Fitting a nanobody to a Paenibacillus PqqD family protein

A protein surface that mixes oily side chains with acidic ones poses a chemical problem: covering the oily groups is favorable, but stripping water from a carboxylate is costly unless it finds a new partner. The target here, a PqqD family protein from an unclassified Paenibacillus, presents such a surface across helices, strands and loops.

The target sequence is: MKNKINKHLIVYEEDEEIILLNLVDNKFFALDFISSIFWKQINLEKENKEIVDYISKQFEVTKEQVQKDLEIFLRDLKKSGVIITE

The starting binder, a nanobody, is: QVQLQESGGGLVQPGGSLRLSCAASGDFDSSYTVGWYRQAPGHQRELVAVKRPGWSPIYTESVKGRFTISRDNARKMVYLQMNSLKPEDTAVYYCNAGPGGSGVIDISEYRYWGQGTQVTVSS

Backbone model:
């Protein structure tokens, strides 16, 4: 499963959180600490399974819970135009 | 809409303990990720602890083993138990909360922050 990042984003990190500005519609998206970890993994172009396995091990969270959280995160990013599915 | 109010800060000697409280009101529920941040004079705000539902708490390295984040969903309260306090823990402590997931149109609506409570550790 591949996630493609919109080329018209400004990415800014402040206070250990990431702020995204989508230049297409000028909307801001603030990622909390945990969501910023998901974002960084997506930017490494890992497949969703690889992201789930990594985060589950790193933070001692079940794969089922990480999968659920990642799916919600990706859905919200797609709805906002930050990422696109091809 | 969520409002957060911190309390429980104060002056304490090194090695002492404090318990910070954060009262939530409004649309706060058990699905929210909660956290504590702190800001010392001349420094940027830094993470202290974060608790996402279904996850073990995550702590910044300097407080591991000394601080514990917890919550009481029935009372809409978030807590930070601080033990073995050190002078470098001196800061204003902020509670924050946000819904699980992501995507915020307005950054002020994404994360709710309290007004802060001062913790001072000195002899």
């Amino acid at each position: 499963m591949k996630n493609k990042i919109n080329k018209h984003l400004i990415v800014y990190e402040e206070d250990e959180e990431i702020i995204l500005l989508n230049l297409v519609d000028n909307k801001f998206f603030a990622l909390d600490f945990i969501s910023s970890i998901f974002w960084k993994q997506i930017n490494l172009e890992k497949e969703n399974k690889e992201i789930v396995d990594y985060i589950s091990k790193q933070f001692e969270v079940t794969k089922e819970q990480v999968q659920k959280d990642l799916e919600i995160f990706l859905r919200d990013l797609k709805k906002s135009g930050v990422i696109i599915t091809e | 809409q969520v409002q957060l109010q911190e309390s429980g800060g104060g002056l304490v000697q090194p090695g002492g303990s404090l318990r910070l409280s954060c009262a939530a009101s409004g649309d706060f529920d058990s699905s929210y990720t909660v956290g504590w941040y702190r800001q010392a004079p001349g420094h940027q705000r830094e993470l202290v602890a974060v608790k996402r539902p279904g996850w073990s708490p995550i702590y910044t390295e300097s407080v591991k083993g000394r601080f514990t984040i917890s919550r009481d969903n029935a009372r809409k309260m978030v807590y930070l138990q601080m033990n073995s306090l050190k002078p470098e823990d001196t800061a204003v402590y902020y509670c924050n909360a946000g819904p699980g997931g992501s995507g915020v149109i307005d950054i002020s609506e994404y994360r709710y922050w309290g007004q802060g409570t001062q913790v001072t550790v000195s002899s």

All structures and binding outcomes here are computed rather than measured. Numbering runs sequentially along each chain, not by an antibody scheme. Edits are always in the binder's CDR2 or CDR3 loops, and each mutant is compared with the parent sequence, the best design so far.

The first mutant carries Ser102→His and Ile105→Val in CDR3. The serine rests against target Phe73, and the isoleucine grazes target Phe28. In the prediction, the pair renders the binder no more or less sticky, so the parent sequence stays. The histidine hydrogen-bonds to target Asp76 and the valine pairs backbones with target Ala30, but new hydrogen bonds may merely replace those made with water.

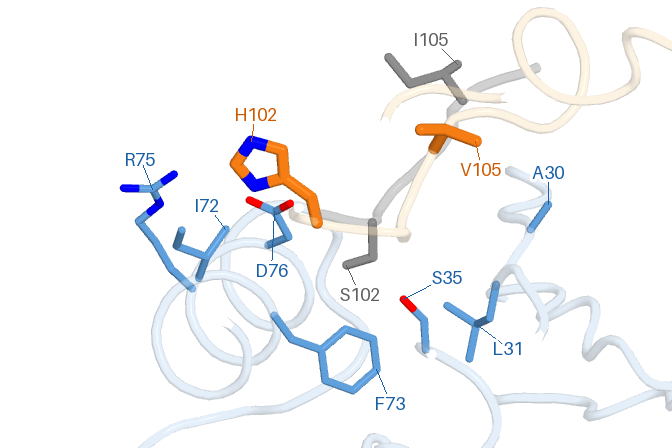
Ser102→His and Ile105→Val near target Ala30, Phe73 and Asp76, with old side chains gray, new ones orange and target residues blue. Dashes in these pictures mark polar contacts in a single prediction; the description keeps to bonds found in a majority of the models.

Next come Arg52→Thr in CDR2 and Arg111→Asp in CDR3. Both arginines form salt bridges with target Asp32, and Arg52 also with target Asp69. Computationally, this mutant binds far less favorably and is dropped. No reliable pose emerges. Removing two positive charges and adding a negative one probably suits this acidic surface poorly.

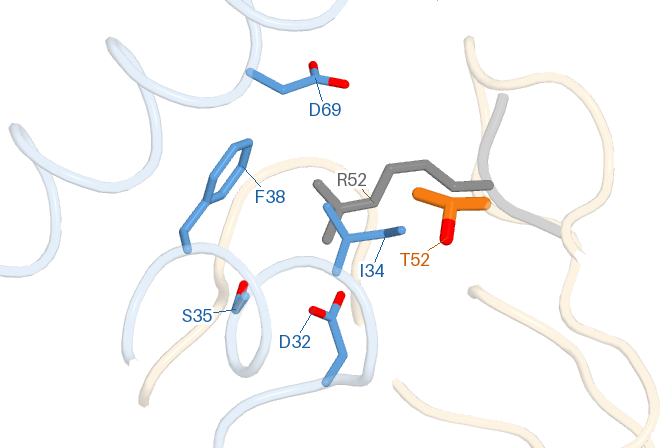
Arg52→Thr near target Asp32, Ile34 and Asp69.

Gly54→Ser and Val104→Ala alter light contacts, the glycine's with target Val61 and Gln65 and the valine's with target Phe29 and Ala30. What they do, basically, is leave predicted binding as it was, and neither is kept. The serine settles against target Gln65 and the alanine against target Phe29, apparently an even trade in this pose.

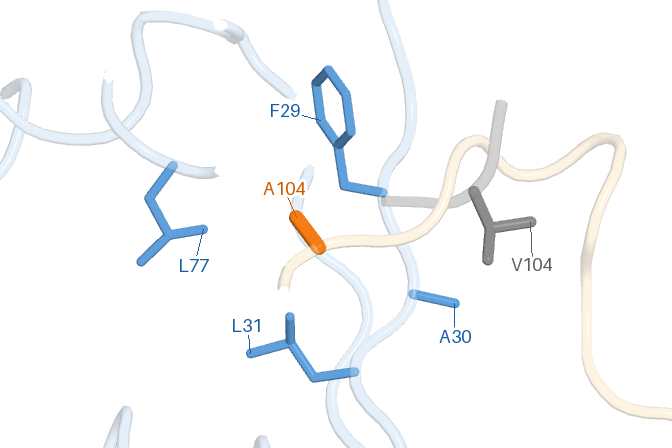
Val104→Ala near target Phe29 and Ala30, with the old binder laid onto the new pose.

Ile107→Pro and Tyr110→Lys replace residues that touch target Ala30, the isoleucine only faintly. Engineered into the parent sequence, they preserve modelled binding and are not adopted. The proline lies against target Phe28 and Phe29, while the lysine finds no lasting partner, so gains and losses may cancel.

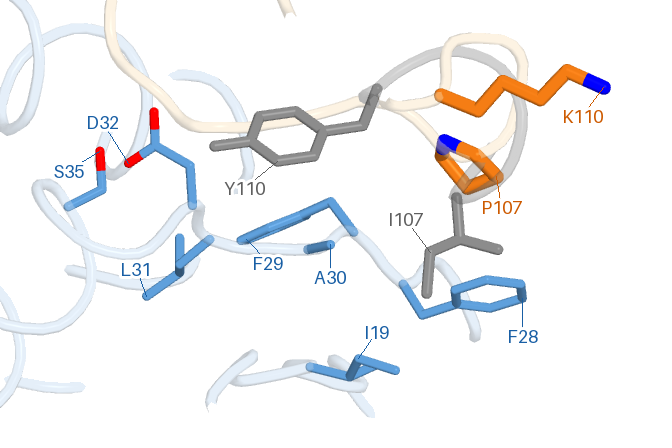
Ile107→Pro and Tyr110→Lys near target Phe28, Phe29 and Ala30.

Trp55→Glu comes with Val104→Ile. The valine makes only glancing contacts, whereas the tryptophan nestles among target Ile34, Phe38, Ile55, Phe59 and Val61 and hydrogen-bonds to target Asp69. The edits are predicted to render the binder far less potent and are discarded. No dependable pose remains. The likelier cause is glutamate, which would bring charge into an oily patch beside another carboxylate.

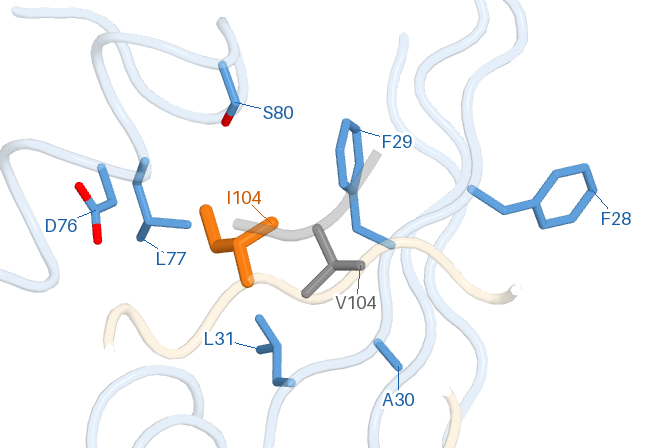
Val104→Ile near target Phe29, Leu31 and Leu77.

Pro53→Ile and Ser56→Pro sit at the interface's edge, where the old proline brushes target Gln65 and the serine skims target Phe59, Glu60 and Val61. In the model, they make the binder stickier, and this mutant becomes the parent sequence. Contacts at both positions are unchanged and do not explain the gain. Proline restricts the backbone, so moving it may favor a useful CDR2 shape.

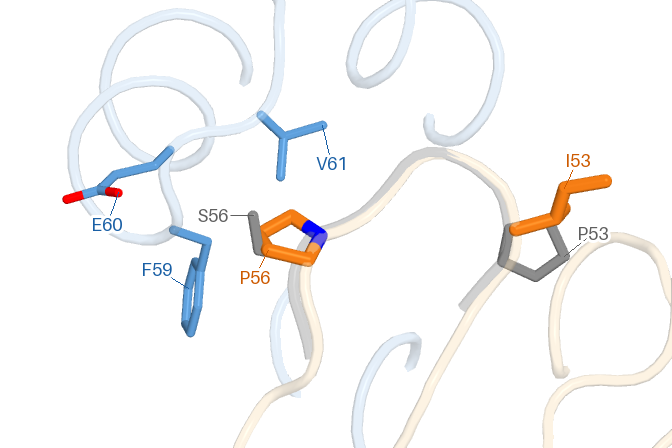
Pro53→Ile and Ser56→Pro with target Phe59, Glu60 and Val61.

Ile107→Leu and Tyr110→Phe follow. The isoleucine now contacts target Ile19 and Phe28, pairing backbones with the latter, and the tyrosine grazes target Glu17. Computationally, the mutant binds comparably and is set aside. The phenylalanine has no stable contact, while the leucine retains the backbone bond, which plausibly depends little on side-chain shape.

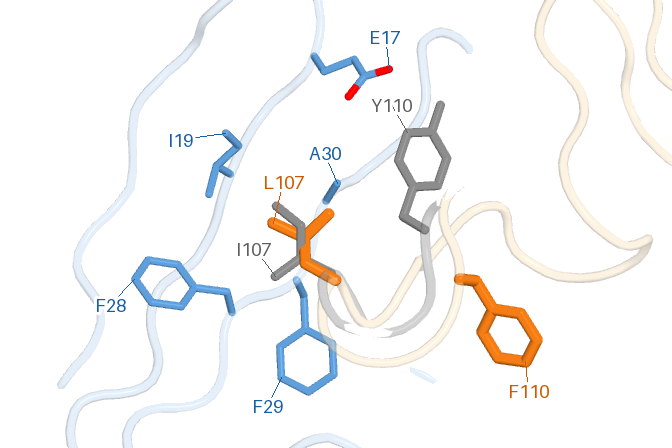
Ile107→Leu and Tyr110→Phe near target Glu17, Ile19 and Phe28.

Arg52→Lys and Asp106→Asn change an arginine that touches target Ile34 and bridges to target Asp69, and an aspartate lying against target Phe29. Their net effect is to leave predicted binding where it was, and the parent sequence stands. The asparagine makes only faint contact. The lysine still meets target Ile34 but loses the salt bridge, while binder Arg111 gains one with target Glu17. Keeping a positive charge may matter more than keeping one particular pairing.

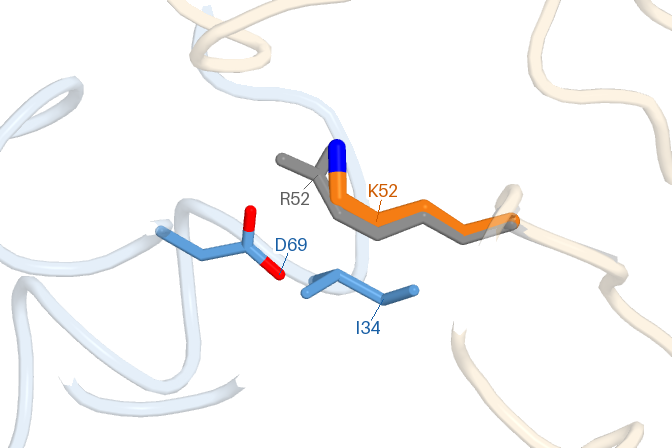
Arg52→Lys near target Ile34 and Asp69.

Ile53→Val and Gly98→His replace an isoleucine that brushes target Gln65 and a glycine with no consistent contact. Built into the parent sequence, they tighten predicted binding, and both are carried forward. The valine remains peripheral, but the histidine leans on target Asp32 and hydrogen-bonds to it, and binder Arg52 regains its bridge to that residue. Giving this carboxylate partners is the likely benefit, though the edits are not tested separately.

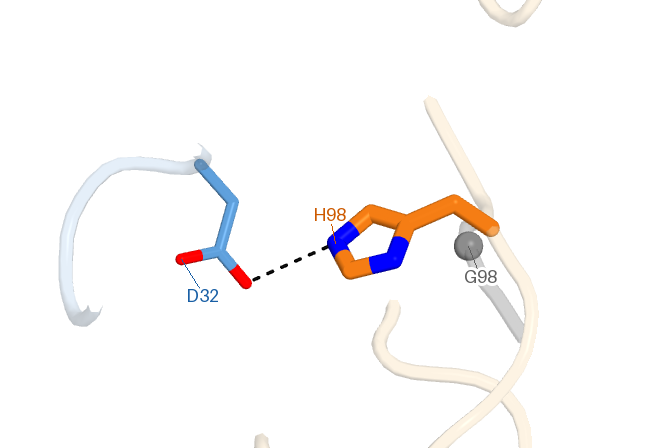
Gly98→His beside target Asp32.

Val53→Pro and Pro56→Ser restore the starting residues at positions that skim target Gln65 and target residues 59 to 61. The reversal is expected to make the binder less potent and is rejected. The local contacts again stay the same, which supports the idea that this pair acts through loop shape.

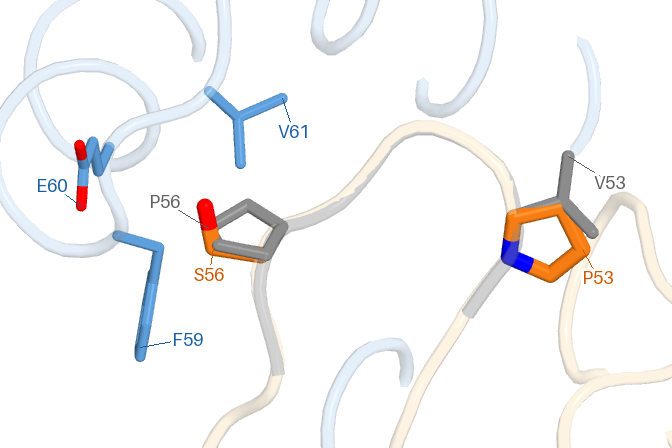
Val53→Pro and Pro56→Ser with target Phe59, Glu60 and Val61.

Gly103→Ser is paired with Val104→Glu. The glycine shares a backbone hydrogen bond with target Asp32, and the valine now sits among target Phe29, Leu31, Phe73, Asp76 and Leu77. In the prediction, the binder becomes less sticky, so neither edit stays. The pose shifts: the glutamate lies against target Lys27 and Phe29, the serine pairs backbones with target Ala30, and binder His98 loses its hydrogen bond. A carboxylate probably cannot settle in the valine's largely oily niche.

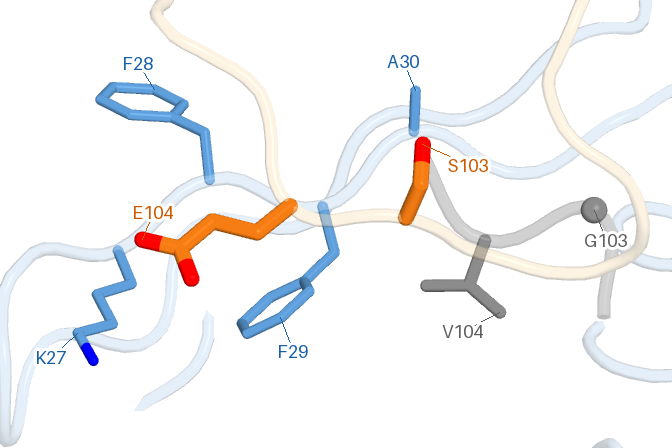
Gly103→Ser and Val104→Glu near target Lys27, Phe29 and Ala30, with the old binder laid onto the new pose.

Gly54→Thr and Trp55→Leu change the glycine near target Gln65 and the tryptophan in the patch around target Phe38. Computationally, this mutant binds much less favorably and is dropped. The threonine hydrogen-bonds to target Asp69, but the leucine lies against target Gln65, Val66 and Asp69 instead of the oily patch. This suggests that hydrophobicity alone cannot replace the broad indole ring.

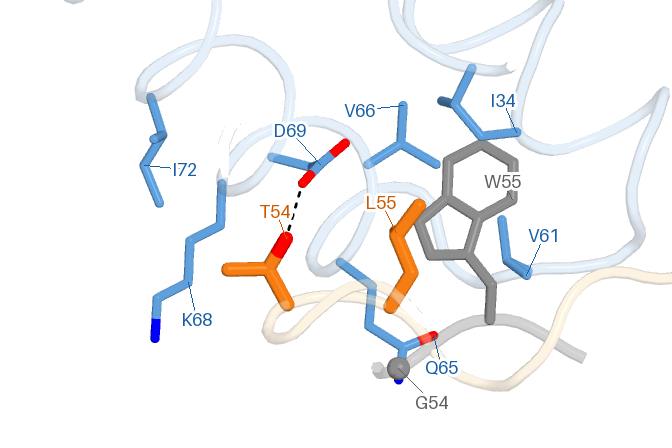
Gly54→Thr and Trp55→Leu near target Gln65, Val66 and Asp69.

Pro56→Leu comes with Ser102→Ile. The proline skims target residues 59 to 61, while the serine touches target Ile72 and Phe73 and hydrogen-bonds to target Ser35 and Asp76. What the edits do is sharply reduce predicted binding, and both are discarded. The isoleucine reaches target Ile34 and Phe38 without those hydrogen bonds, and binder Arg52 and His98 lose their bonds to target Asp32. The leucine stays peripheral. Lost polar pairings, the missing proline or both could be responsible.

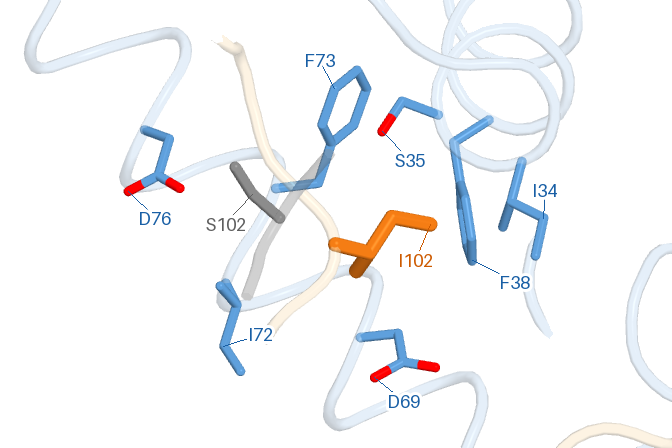
Ser102→Ile near target Ile34, Ser35, Phe38 and Asp76.

Trp55→Glu appears again, with Ile58→Leu. Both old residues contact target Ile34 and Phe59, the tryptophan as part of its wider patch. Introduced into the parent sequence, the edits greatly loosen modelled binding and are rejected. The binder has no trustworthy placement. Seeing this with two different, conservative companion edits points toward the tryptophan's replacement as the cause.

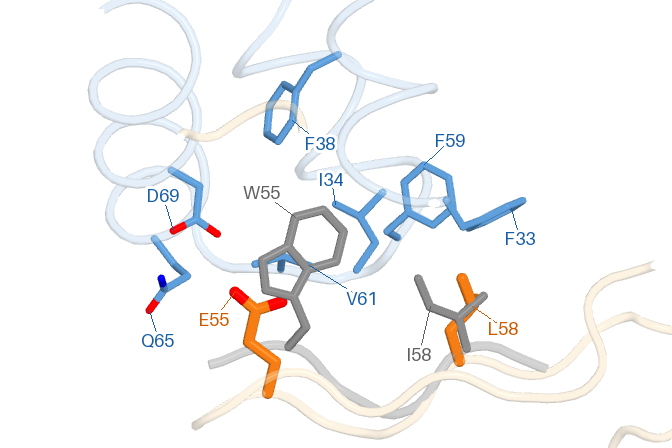
Trp55→Glu and Ile58→Leu near target Ile34, Phe38 and Phe59, with the mutant laid onto the earlier design's pose.

Gly103→Leu and Ile105→Tyr alter residues that pair backbones with target Asp32 and Ala30, respectively. They are predicted to render the binder more potent, and both enter the parent sequence. The tyrosine keeps its backbone bond. The leucine lies against target Asp69, Ile72 and Phe73, while its backbone hydrogen-bonds to target Ser35 and Asp76. Covering oily helical surface while satisfying polar groups plausibly explains the gain, although neither edit is isolated.

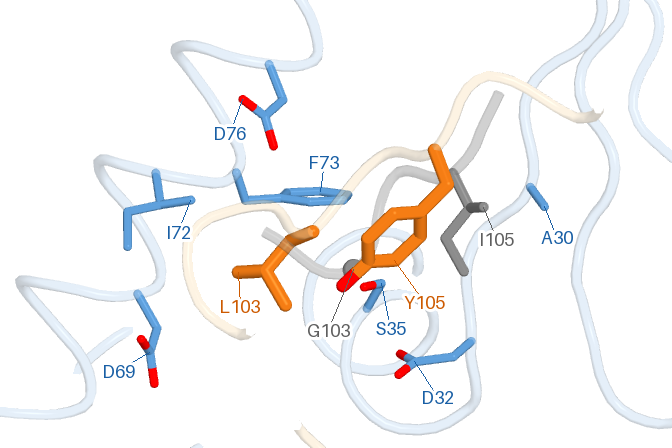
Gly103→Leu and Ile105→Tyr near target Ala30, Ile72, Phe73 and Asp76.

Ile58→Gln and Val104→His replace an isoleucine touching target Phe33, Ile34 and Phe59 and the valine lodged beside target Leu31 and Leu77. In the model, the binder turns less sticky, and the parent sequence stays. The glutamine retains only target Phe33, and the histidine merely brushes target Phe29 and Ala30. Both more polar side chains seem poorly matched to these oily surfaces.

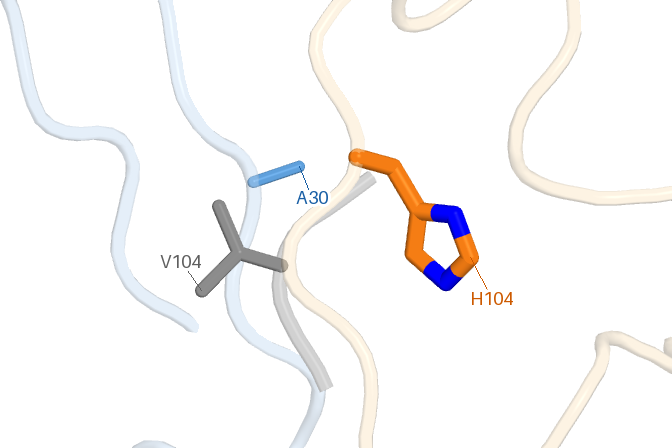
Val104→His near target Ala30, with the old binder laid onto the new pose.

Tyr105→Phe and Tyr110→Ser change two tyrosines. The first pairs backbones with target Ala30, and the second touches that residue and hydrogen-bonds to target Glu17. Computationally, the mutant binds about as well and is not adopted. The phenylalanine maintains the backbone bond and the serine loses contact, suggesting that neither the first hydroxyl nor the second ring contributes much.

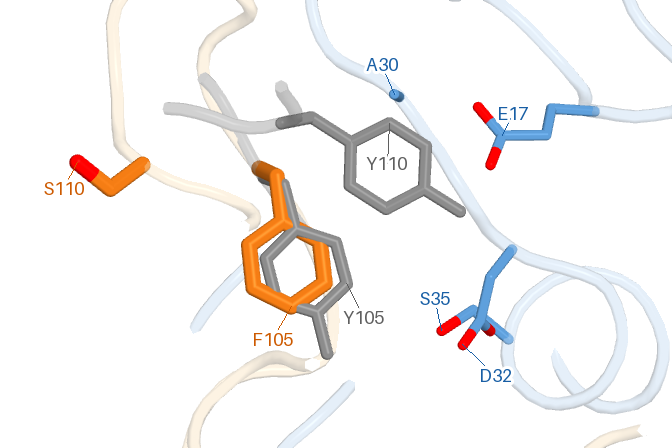
Tyr105→Phe and Tyr110→Ser near target Glu17 and Ala30.

Arg52→Tyr and Val104→Ala replace the arginine bridging to target Asp69 and the valine in its oily niche. What they do is cut predicted binding severely, so neither is kept. The tyrosine hydrogen-bonds to target Asp32 and Ile34 but has no charge, the alanine reaches only target Phe29, and binder Ile107 lets go of target Phe28. Either edit could contribute. Alanine is tolerated in the starting design, but there the valine has little contact to lose.

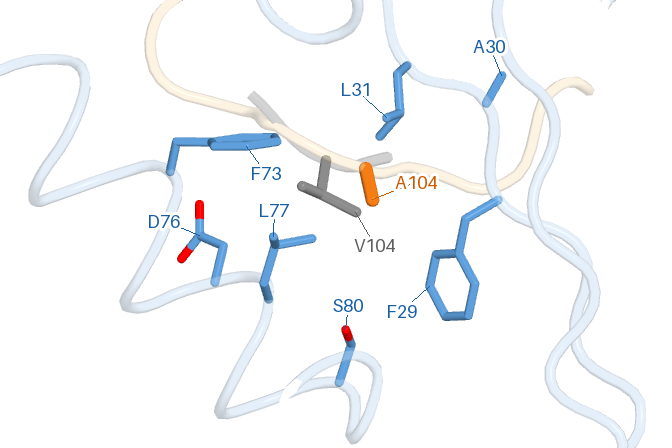
Val104→Ala near target Phe29, Leu31, Phe73 and Leu77.

Asp106→Asn and Tyr110→Asn change an aspartate grazing target Phe28 and Phe29 and the tyrosine bonded to target Glu17. Placed in the parent sequence, they preserve predicted binding and are not carried forward. Binder Asn106 rests on target Phe29 and binder Asn110 has no regular partner, again suggesting that the tyrosine is dispensable.

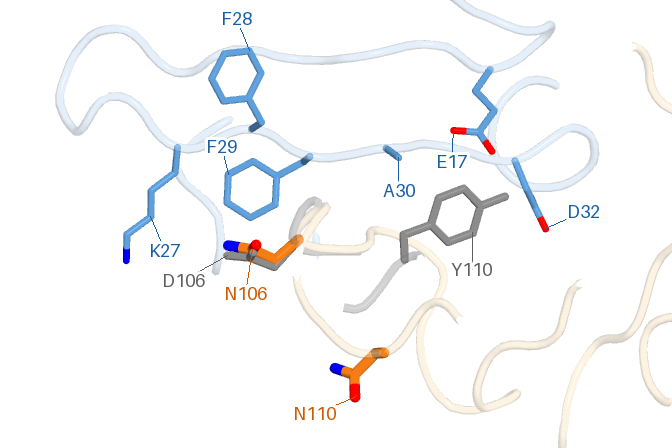
Asp106→Asn and Tyr110→Asn near target Glu17, Phe28 and Phe29.

The best design overall carries Pro53→Val, Ser56→Pro, Gly98→His, Gly103→Leu and Ile105→Tyr, and is predicted to bind far better than the start, with a confidently modelled interface.

Its sequence is: QVQLQESGGGLVQPGGSLRLSCAASGDFDSSYTVGWYRQAPGHQRELVAVKRVGWPPIYTESVKGRFTISRDNARKMVYLQMNSLKPEDTAVYYCNAHPGGSLVYDISEYRYWGQGTQVTVSS

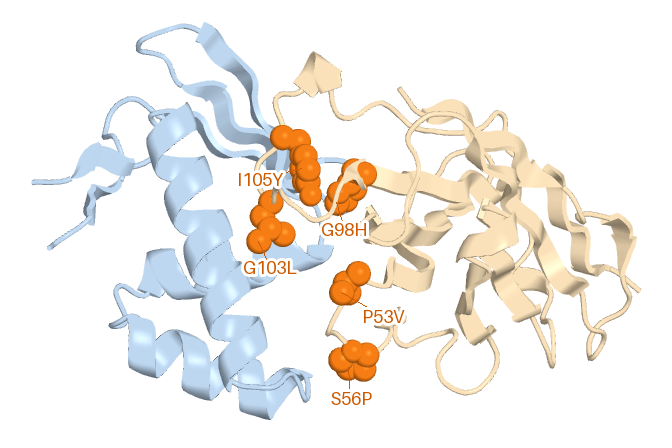
The whole final complex, with the target pale blue, the binder pale orange and side chains that differ from the start as orange spheres.

Against this target, the predictions favor a binder that covers two oily areas and supplies partners for the surrounding acids. In CDR2, that means the large ring of Trp55 on the patch around target Ile34, Phe38 and Phe59, with hydrophobic binder Ile58 alongside. In CDR3, it means aliphatic side chains: binder Leu103 against target Ile72 and Phe73, and binder Val104 beside target Leu31 and Leu77.

The favored polar arrangement has a positive residue at binder position 52, binder His98 bonded to target Asp32, and backbone bonds from binder positions 105 and 107 to the target strand. Binder Val53 and Pro56 are favored together, perhaps for loop shape, while binder position 110 tolerates varied side chains and position 106 accepts asparagine.

The predictions disfavor acidic, polar or undersized replacements at the oily anchors, loss of positive charge facing the acids, and extra hydrophobic contact gained at the expense of polar pairings. Because every mutant carries two edits, these preferences are firmest where different pairs agree, as they do for binder Trp55 and, once it is seated, Val104.